A binder to this site on a CheW-like domain-containing protein from Paenibacillus had to cover hydrophobic side chains, satisfy exposed backbone groups along β-strands, and accommodate nearby arginines and a glutamate. The starting design, a 64-residue minibinder, met this mixed surface with a helix, a loop and a strand. All structures came from modelling, and every statement about binding was a prediction drawn from the modelled interface, with nothing measured.

Target sequence: MASADHYIELGIADESYGIKLGSIHEIIRMQEITFVPNHSKPYLKGVMNLRGSIVPIVSLRCRFGMNEITPNPATRIIVVNSDGLLVGLIVDNVQQVIALDDVQAPPERLGHLDGRFIAAIGQKNGKLIGILHMEYILEAG

Starting binder sequence: MRRIIVIRLGDDGIEVFEVTEEELEEFINEFLDALRDDDYDDPWLRIADQGDNLIVILYYRRRR

Co-folded model of the target and the binder:
């Protein structure tokens, strides 16, 4: 069997993206968030308490320049570990785990999305999946 | 090749499996089904990637 990396497939609006499984700390349902307004980084919505740890929360819709939606029963939080820092990502849904063994460098632009947020492009069953670049998504500036 | 350990915290208690990559996909997708199923009380998944060992902890129990 060919060795492959695994990714959690997630949805934002009508598009699917992937996060490398090794970058994930935790996947949970939407929970109460203590909102902390941030004028310079509006995608940073606030914090949540994750079993005693205070974890900052990022809206991926906002980070991608999309209109926000009201959280619903499918809304999920994916907690990622980026260089030892835990950050929770609000996503529209979490779809499945997939194995991708042939990922390619991203184009400079991917449709309407700024290509810097995409670390790689993978494909499964003819479906293109943009692998998220957590460092650029979480970058302050 | 790294070892993959799944720890499932379910209705039948604690179960530990050493799994293949294909089996890991099945375990995580089963958890994701529970995450979508309102009959389960606050499911969660946690991953500890230790290089040589990948530990995946799955919690899903039905509401009481």
């Amino acid at each position: 069997m060919a060795s492959a990396d695994h990714y959690i497939e997630l949805g934002i609006a009508d598009e699917s993206y992937g996060i490398k499984l090794g970058s994930i700390h935790e996947i949970i349902r939407m929970q109460e968030i203590t909102f902390v307004p941030n004028h310079s980084k509006p995608y940073l919505k606030g914090v949540m308490n994750l079993r005693g740890s205070i974890v900052p929360i990022v809206s991926l819709r906002c980070r991608f320049g999309m209109n926000e939606i009201t959280p619903n029963p499918a809304t999920r939080i994916i907690v990622v570990n980026s260089d030892g820092l835990l950050v929770g990502l609000i996503v529209d849904n979490v779809q499945q785990v997939i194995a991708l063994d042939d990922v390619q460098a991203p184009p400079e632009r991917l449709g309407h999305l700024d290509g810097r947020f995409i670390a790689a492009i993978g494909q499964k069953n003819g479906k293109l999946i943009g692998i998220l670049h957590m460092e650029y998504i979480l970058e302050a500036g | 090749m790294r070892r993959i350990i799944v720890i499932r915290l379910g209705d039948d208690g604690i179960e530990v499996f050493e799994v293949t990559e294909e089996e890991l996909e099945e375990f995580i997708n089963e958890f994701l089904d529970a995450l979508r199923d309102d009959d389960y009380d606050d499911p969660w998944l946690r991953i500890a990637d230790q290089g040589d060992n990948l530990i995946v902890i799955l919690y899903y129990r039905r509401r009481r």

Each variant was built on the running best and compared with it. Mutations always refer to the binder.

## Variant 1

Glu25Gln/Ile28Leu/Asp37Tyr/Asp41Leu altered the helix and loop. Glu25 had packed against target His6 and Val97, and Ile28 against target Leu21 and Val97. The Asp37 backbone had hydrogen-bonded to target Arg29, while Asp41 had no stable partner. The variant came out behind in the prediction. No reliable binding geometry emerged, and the loss could not be assigned to one mutation.

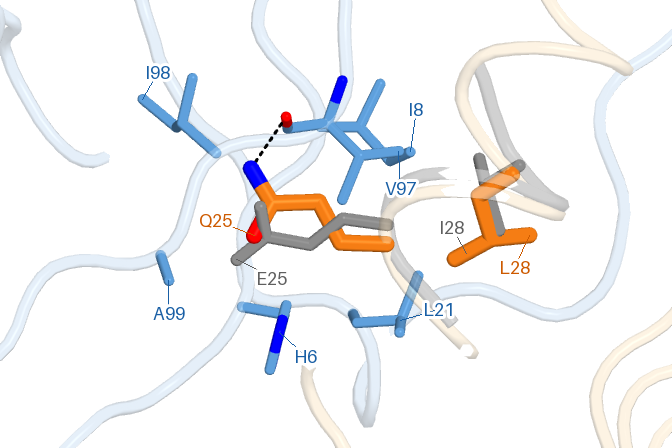
Glu25Gln and Ile28Leu near target His6, Leu21 and Val97, with old side chains gray, new ones orange and target residues blue. Here and below, any dashes link polar atoms that lie close in one sampled model; the text goes by what most predictions agree on, which may be fewer bonds.

## Variant 2

Glu25Gln/Leu45Glu changed the same helix position together with a strand leucine that had packed on target Ile27 and paired with its backbone. Predicted binding was much weaker. The complex could not be modelled with confidence; a carboxylate against Ile27 was a plausible cause, although Glu25Gln may have contributed.

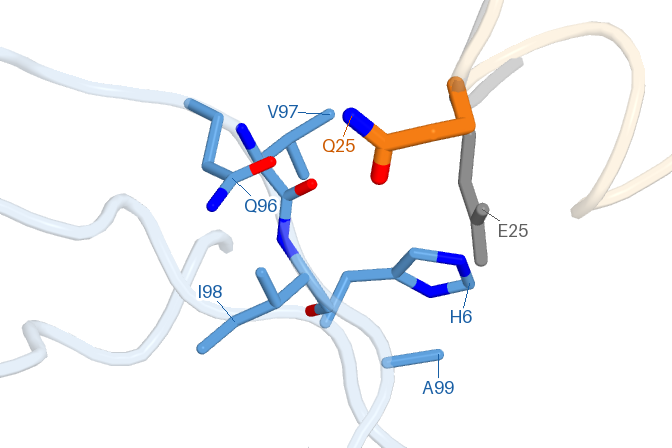
Glu25Gln near target His6 and Val97, with the variant laid onto the earlier design's pose.

## Variant 3

In Arg36His/Asp38Val, the arginine had hydrogen-bonded to the backbone of target Val94 and Gln95, and the aspartate had only grazed target Arg29. Predicted affinity was essentially unchanged. His36 kept the Val94 bond and reached target Arg76 instead of Gln95, perhaps an even exchange, while Val38 remained peripheral.

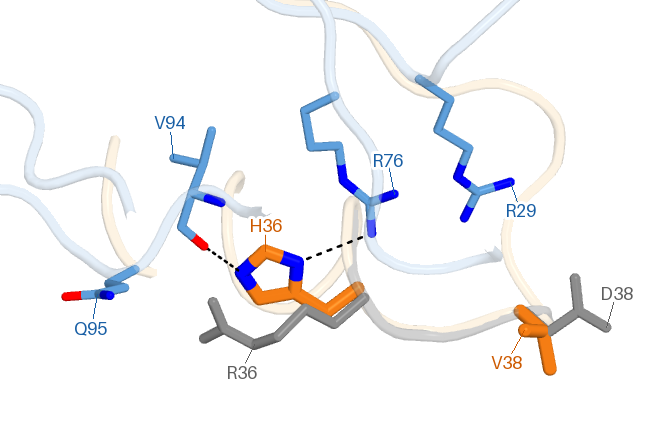
Arg36His and Asp38Val with target Arg29, Arg76, Val94 and Gln95.

## Variant 4

Ile28Glu placed an acid where isoleucine had rested on target Leu21 and Val97. This mutation was predicted to diminish binding sharply, and no dependable pose remained. Burying a carboxylate against those nonpolar side chains probably cost hydration without offering a compensating partner.

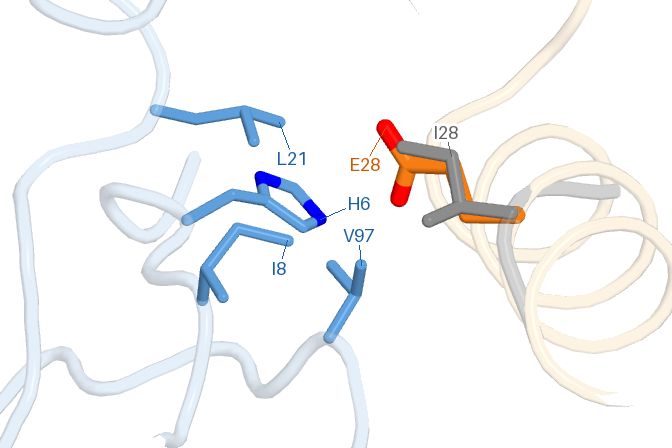
Ile28Glu beside target His6, Ile8, Leu21 and Val97.

## Variant 5

Ile47Val/Gln50Leu shortened a strand residue that had packed on target Leu21 and Ile24 and paired with the His25 backbone; Gln50 had made no lasting contact. The variant outperformed the starting design in silico and became the running best. Val47, also β-branched and suited to a strand, preserved those interactions, and Leu50 found no partner, so the contacts left the gain unexplained.

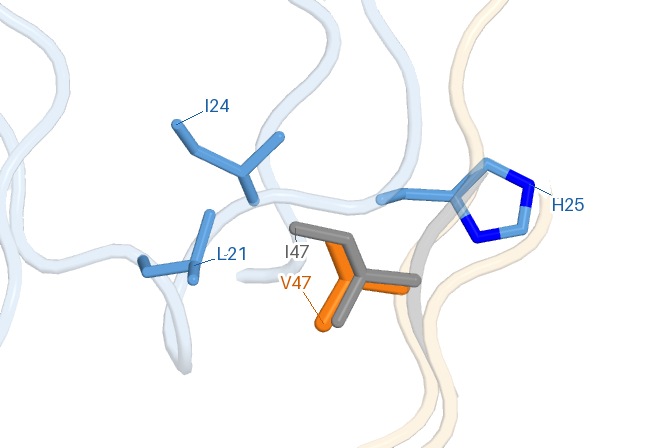
Ile47Val with target Leu21, Ile24 and His25.

## Variant 6

Ala34Lys/Val47Arg/Asp49Tyr introduced larger side chains. Ala34 had bonded through its backbone to target Arg29, Val47 had occupied the target's Leu21/Ile24 patch, and Asp49 had lain against target Gly22. Predicted affinity was far lower, with no credible placement of the binder. A long, charged arginine seemed ill suited to that patch, but its effect was not isolated.

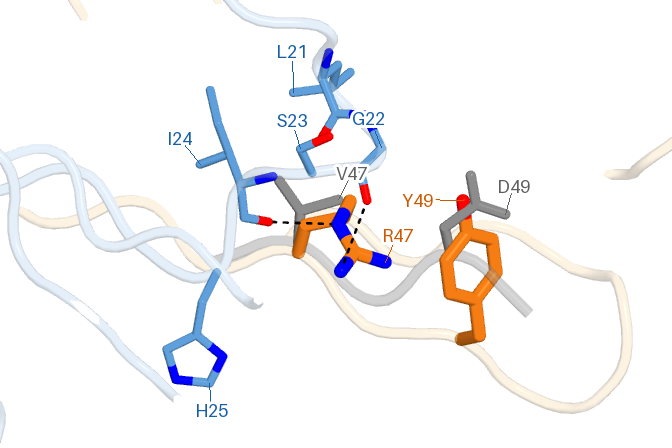
Val47Arg and Asp49Tyr along the target segment from Leu21 to His25.

## Variant 7

Asp37Asn/Asp42Asn neutralized loop aspartates near target Arg29, which Asp37 had engaged through its backbone and Asp42 had merely brushed. The prediction was about level with the running best, which was retained. Both asparagines behaved like their predecessors, suggesting that these charges contributed little.

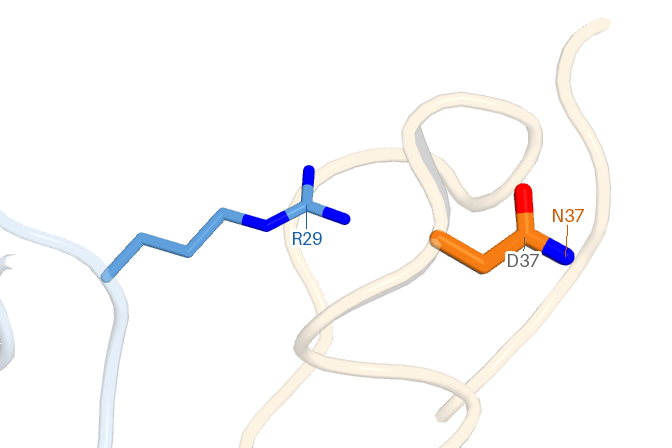
Asp37Asn next to target Arg29.

## Variant 8

Glu21Asp/Leu35Asp/Ala48Lys came next. Glu21 had packed on target His6, and Ala48 had lacked a steady partner. Leu35, late in the helix, had packed on target Arg29 and Arg76 and hydrogen-bonded to them through its backbone. Predicted binding was stronger, and these mutations were carried forward.

Asp35 kept the backbone bonds and formed salt bridges with both arginines, although the bond from Ala34 to Arg29 disappeared. Asp21 still touched His6, and Lys48 stayed free. Charge pairing was the likeliest explanation, though Leu35Asp was never tested alone.

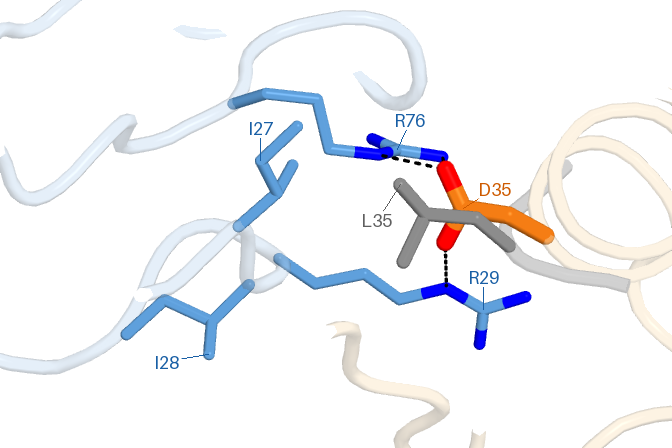
Leu35Asp with target Ile27, Ile28, Arg29 and Arg76.

## Variant 9

Phe31Trp enlarged a helix residue that had made no persistent contact with the target. It performed about as well as the running best in silico and was not adopted. The indole reached target Ile27, but this extra packing apparently brought no net benefit.

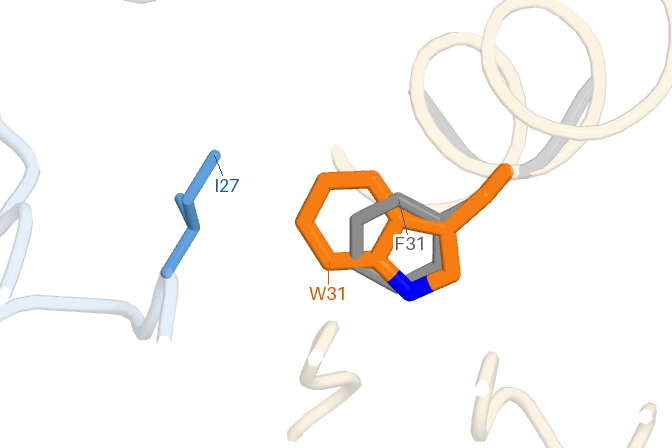
Phe31Trp beside target Ile27.

## Variant 10

Asp37Glu/Asp42Phe/Val47Glu revisited the loop aspartates bordering target Arg29 and the valine resting on target Leu21 and Ile24. The variant came out far behind in the prediction, without a trustworthy pose. Together with variant 6, this suggested that position 47 tolerated neither charge, although other mutations accompanied it both times.

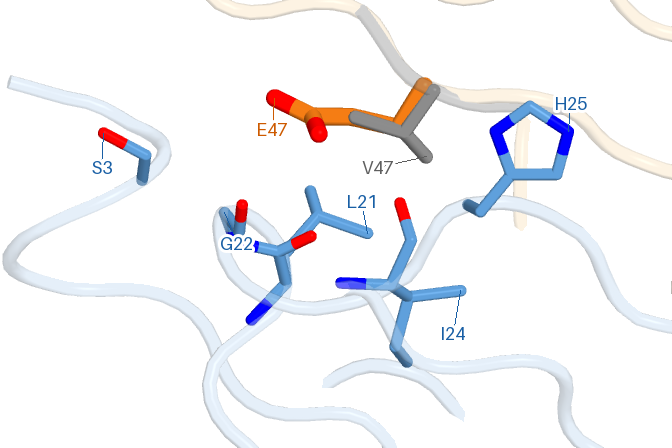
Val47Glu near target Leu21, Ile24 and His25.

## Variant 11

Leu32Met/Tyr40Ala replaced a helix leucine packed on target Val94 and Gln96 and a loop tyrosine whose backbone had bonded to target Arg29. It underperformed by a wide margin in silico, and its binding mode was uncertain. Flexible methionine may have packed less well, or the missing aromatic ring may have loosened the loop.

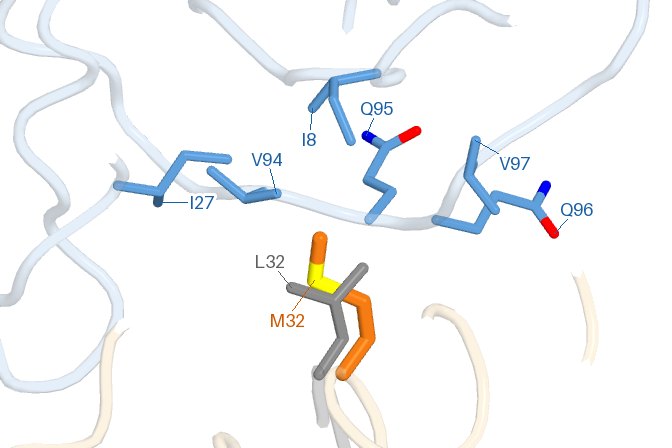
Leu32Met near target Val94, Gln95, Gln96 and Val97.

## Variant 12

Ile14Glu changed a residue in the binder's second strand that had no steady contact with the target. The mutation was predicted to boost binding greatly and entered the running best. Glu14 also stayed clear of the target, so the contacts offered no explanation; an indirect effect on the binder's fold or overall charge was possible.

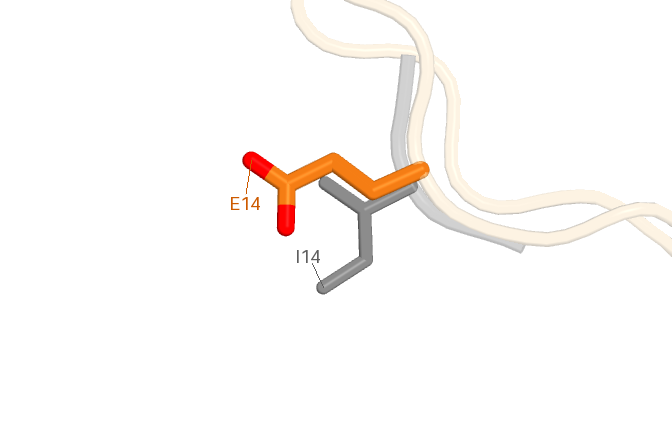
Ile14Glu, with no target residue close enough to be drawn.

## Variant 13

Leu32Lys/Asp35Pro/Arg36Leu/Arg46Lys affected several interface residues. Leu32 and Arg36 had engaged the target strand around Val94, Asp35 had paired with target Arg29 and Arg76, and Arg46 had formed a salt bridge with target Glu26 while lying against Arg51. Predicted binding was far weaker, and no convincing complex formed. The loss of the Asp35 carboxylate, a proline in the helix or a charge at position 32 could each have been responsible.

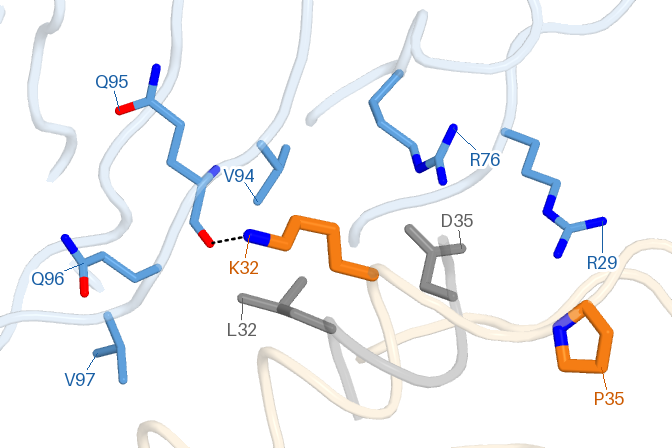
Leu32Lys and Asp35Pro with target Arg29, Arg76 and Val94 to Val97.

## Variant 14

Ile28Trp put a bulky aromatic in place of the isoleucine contacting target Leu21 and Val97. Predicted affinity was much lower. Trp28 left Leu21, spread across target Ile8, Ile27, Val94, Gln96 and Val97, and bonded to the Gln95 backbone. Binder Asp21 gained a hydrogen bond to target His6, but binder Glu25 lost its hold on His6, and binder Asn29 lost its bond to the Val97 backbone. The ring probably displaced the helix, so broader local contact came at its neighbors' expense.

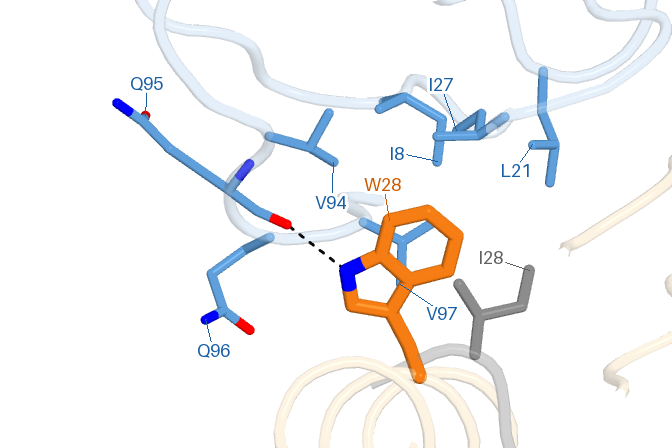
Ile28Trp among target Ile8, Leu21, Ile27 and Val94 to Val97.

## Variant 15

Of the residues changed in Arg8Thr/Leu9Ile/Trp44Tyr/Arg64Gln, only Trp44 had approached the target consistently, skimming Glu26, Ile27 and Ile28. The variant came out ahead in the prediction and replaced the running best. Tyr44 was equally peripheral and the others remained unengaged. The contacts did not account for the gain, though removing arginines may have eased the approach to the target's basic residues.

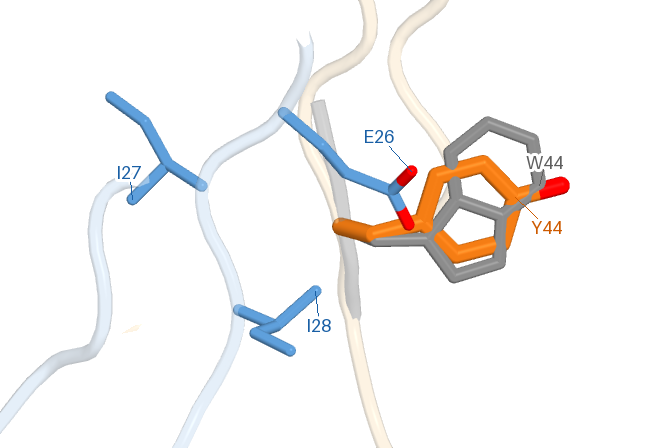
Trp44Tyr beside target Glu26, Ile27 and Ile28.

## Variant 16

Asp37Asn/Asp38Pro altered the loop where the Asp37 backbone had bonded to target Arg29 and Asp38 had lightly touched it. Predicted binding hardly moved, and the running best stood. Asn37 retained the bond and Pro38 stayed marginal, again suggesting that backbone placement mattered more here than charge.

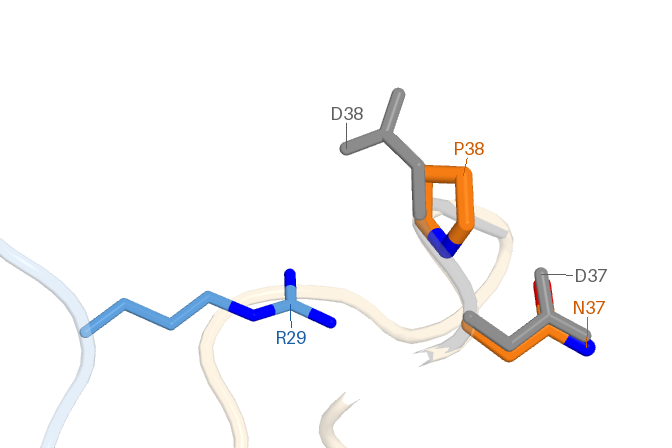
Asp37Asn and Asp38Pro near target Arg29.

## Variant 17

Asp21Leu/Asp37Lys replaced aspartates whose backbones had bonded to target His6 and Arg29, respectively; Asp21 had also packed on His6. The pair was predicted to diminish binding severely. Binder Leu21 kept only the packing, Lys37 disengaged, and the Asp35 backbone lost target Arg76. New contacts from binder Asp38 to target Arg29 and binder Asn29 to target Gln96 evidently did not compensate. Repulsion between Lys37 and Arg29 may have shifted the loop, though Asp21Leu could share the blame.

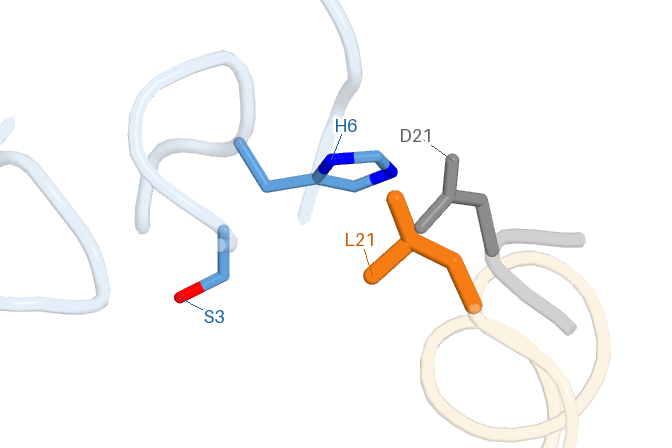
Asp21Leu with target Ser3 and His6.

## Variant 18

Asp35Lys/Asp38Gln/Asp42Glu/Arg46Tyr changed the residues that had formed salt bridges, Asp35 with target Arg29 and Arg76 and Arg46 with target Glu26, along with loop aspartates at the fringe of Arg29. The variant underperformed heavily in silico and could not be positioned reliably. Losing those ion pairs while directing a lysine toward arginines was the probable cause.

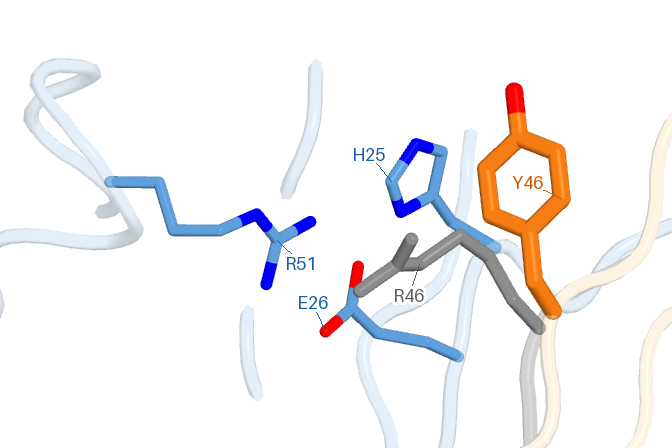
Arg46Tyr near target His25, Glu26 and Arg51.

## Variant 19

Pro43Asn replaced the loop proline that had packed on target Arg29. Predicted binding was substantially weaker. Asn43 only skirted target Ile27, Ile28 and Arg29, even though binder Asn29, Tyr44 and Asp49 gained packing on target Gln96, Glu26 and Gly22, respectively. The proline ring had probably both supported Arg29 and restrained the loop leading into the strand.

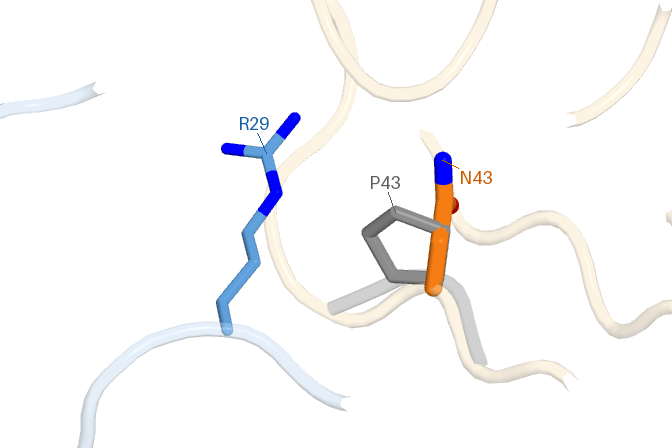
Pro43Asn beside target Arg29.

## The resulting design

Variant 15 was the best overall, with a confidently modelled interface and much higher predicted affinity than the starting design. It combined the mutations of variants 5, 8, 12 and 15.

Final binder sequence: MRRIIVITIGDDGEEVFEVTDEELEEFINEFLDADRDDDYDDPYLRVKDLGDNLIVILYYRRRQ

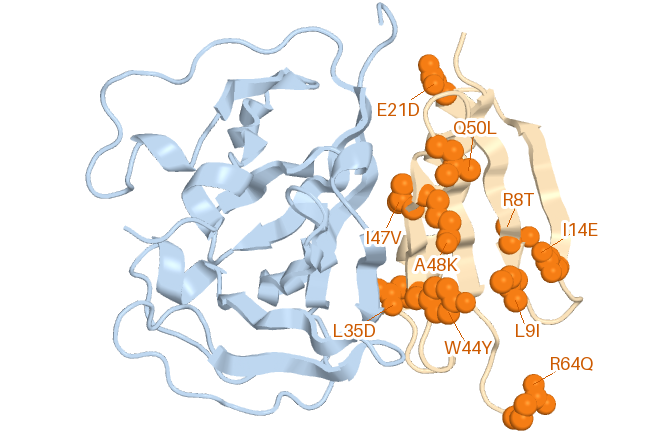
The whole final complex, with the target pale blue, the binder pale orange and side chains that differ from the start as orange spheres.

The predictions favored moderately sized aliphatic residues on the target's hydrophobic surface: binder Ile28 against Leu21 and Val97, Leu32 against Val94 and Gln96, and Leu45 and Val47 on a strand paired with the backbone of target Ile27 and His25. Variants with a charge at any of these positions fared poorly, as did tryptophan at 28, although only position 28 was tested alone.

Around the target's Arg29 and Arg76, the predictions favored aspartate at binder position 35, proline at 43 and a loop presenting its backbone at 37 and 40. Asparagine was tolerated at 37, whereas variants with lysine at 35 or 37 were disfavored. The best model also kept binder Arg46 paired with target Glu26, Asp21 and Glu25 at target His6, and Asn29 and Arg36 bonded to the target backbone between Val94 and Val97, with histidine acceptable at 36. Away from the interface, the predictions strongly favored glutamate at binder position 14, for reasons the contacts did not reveal.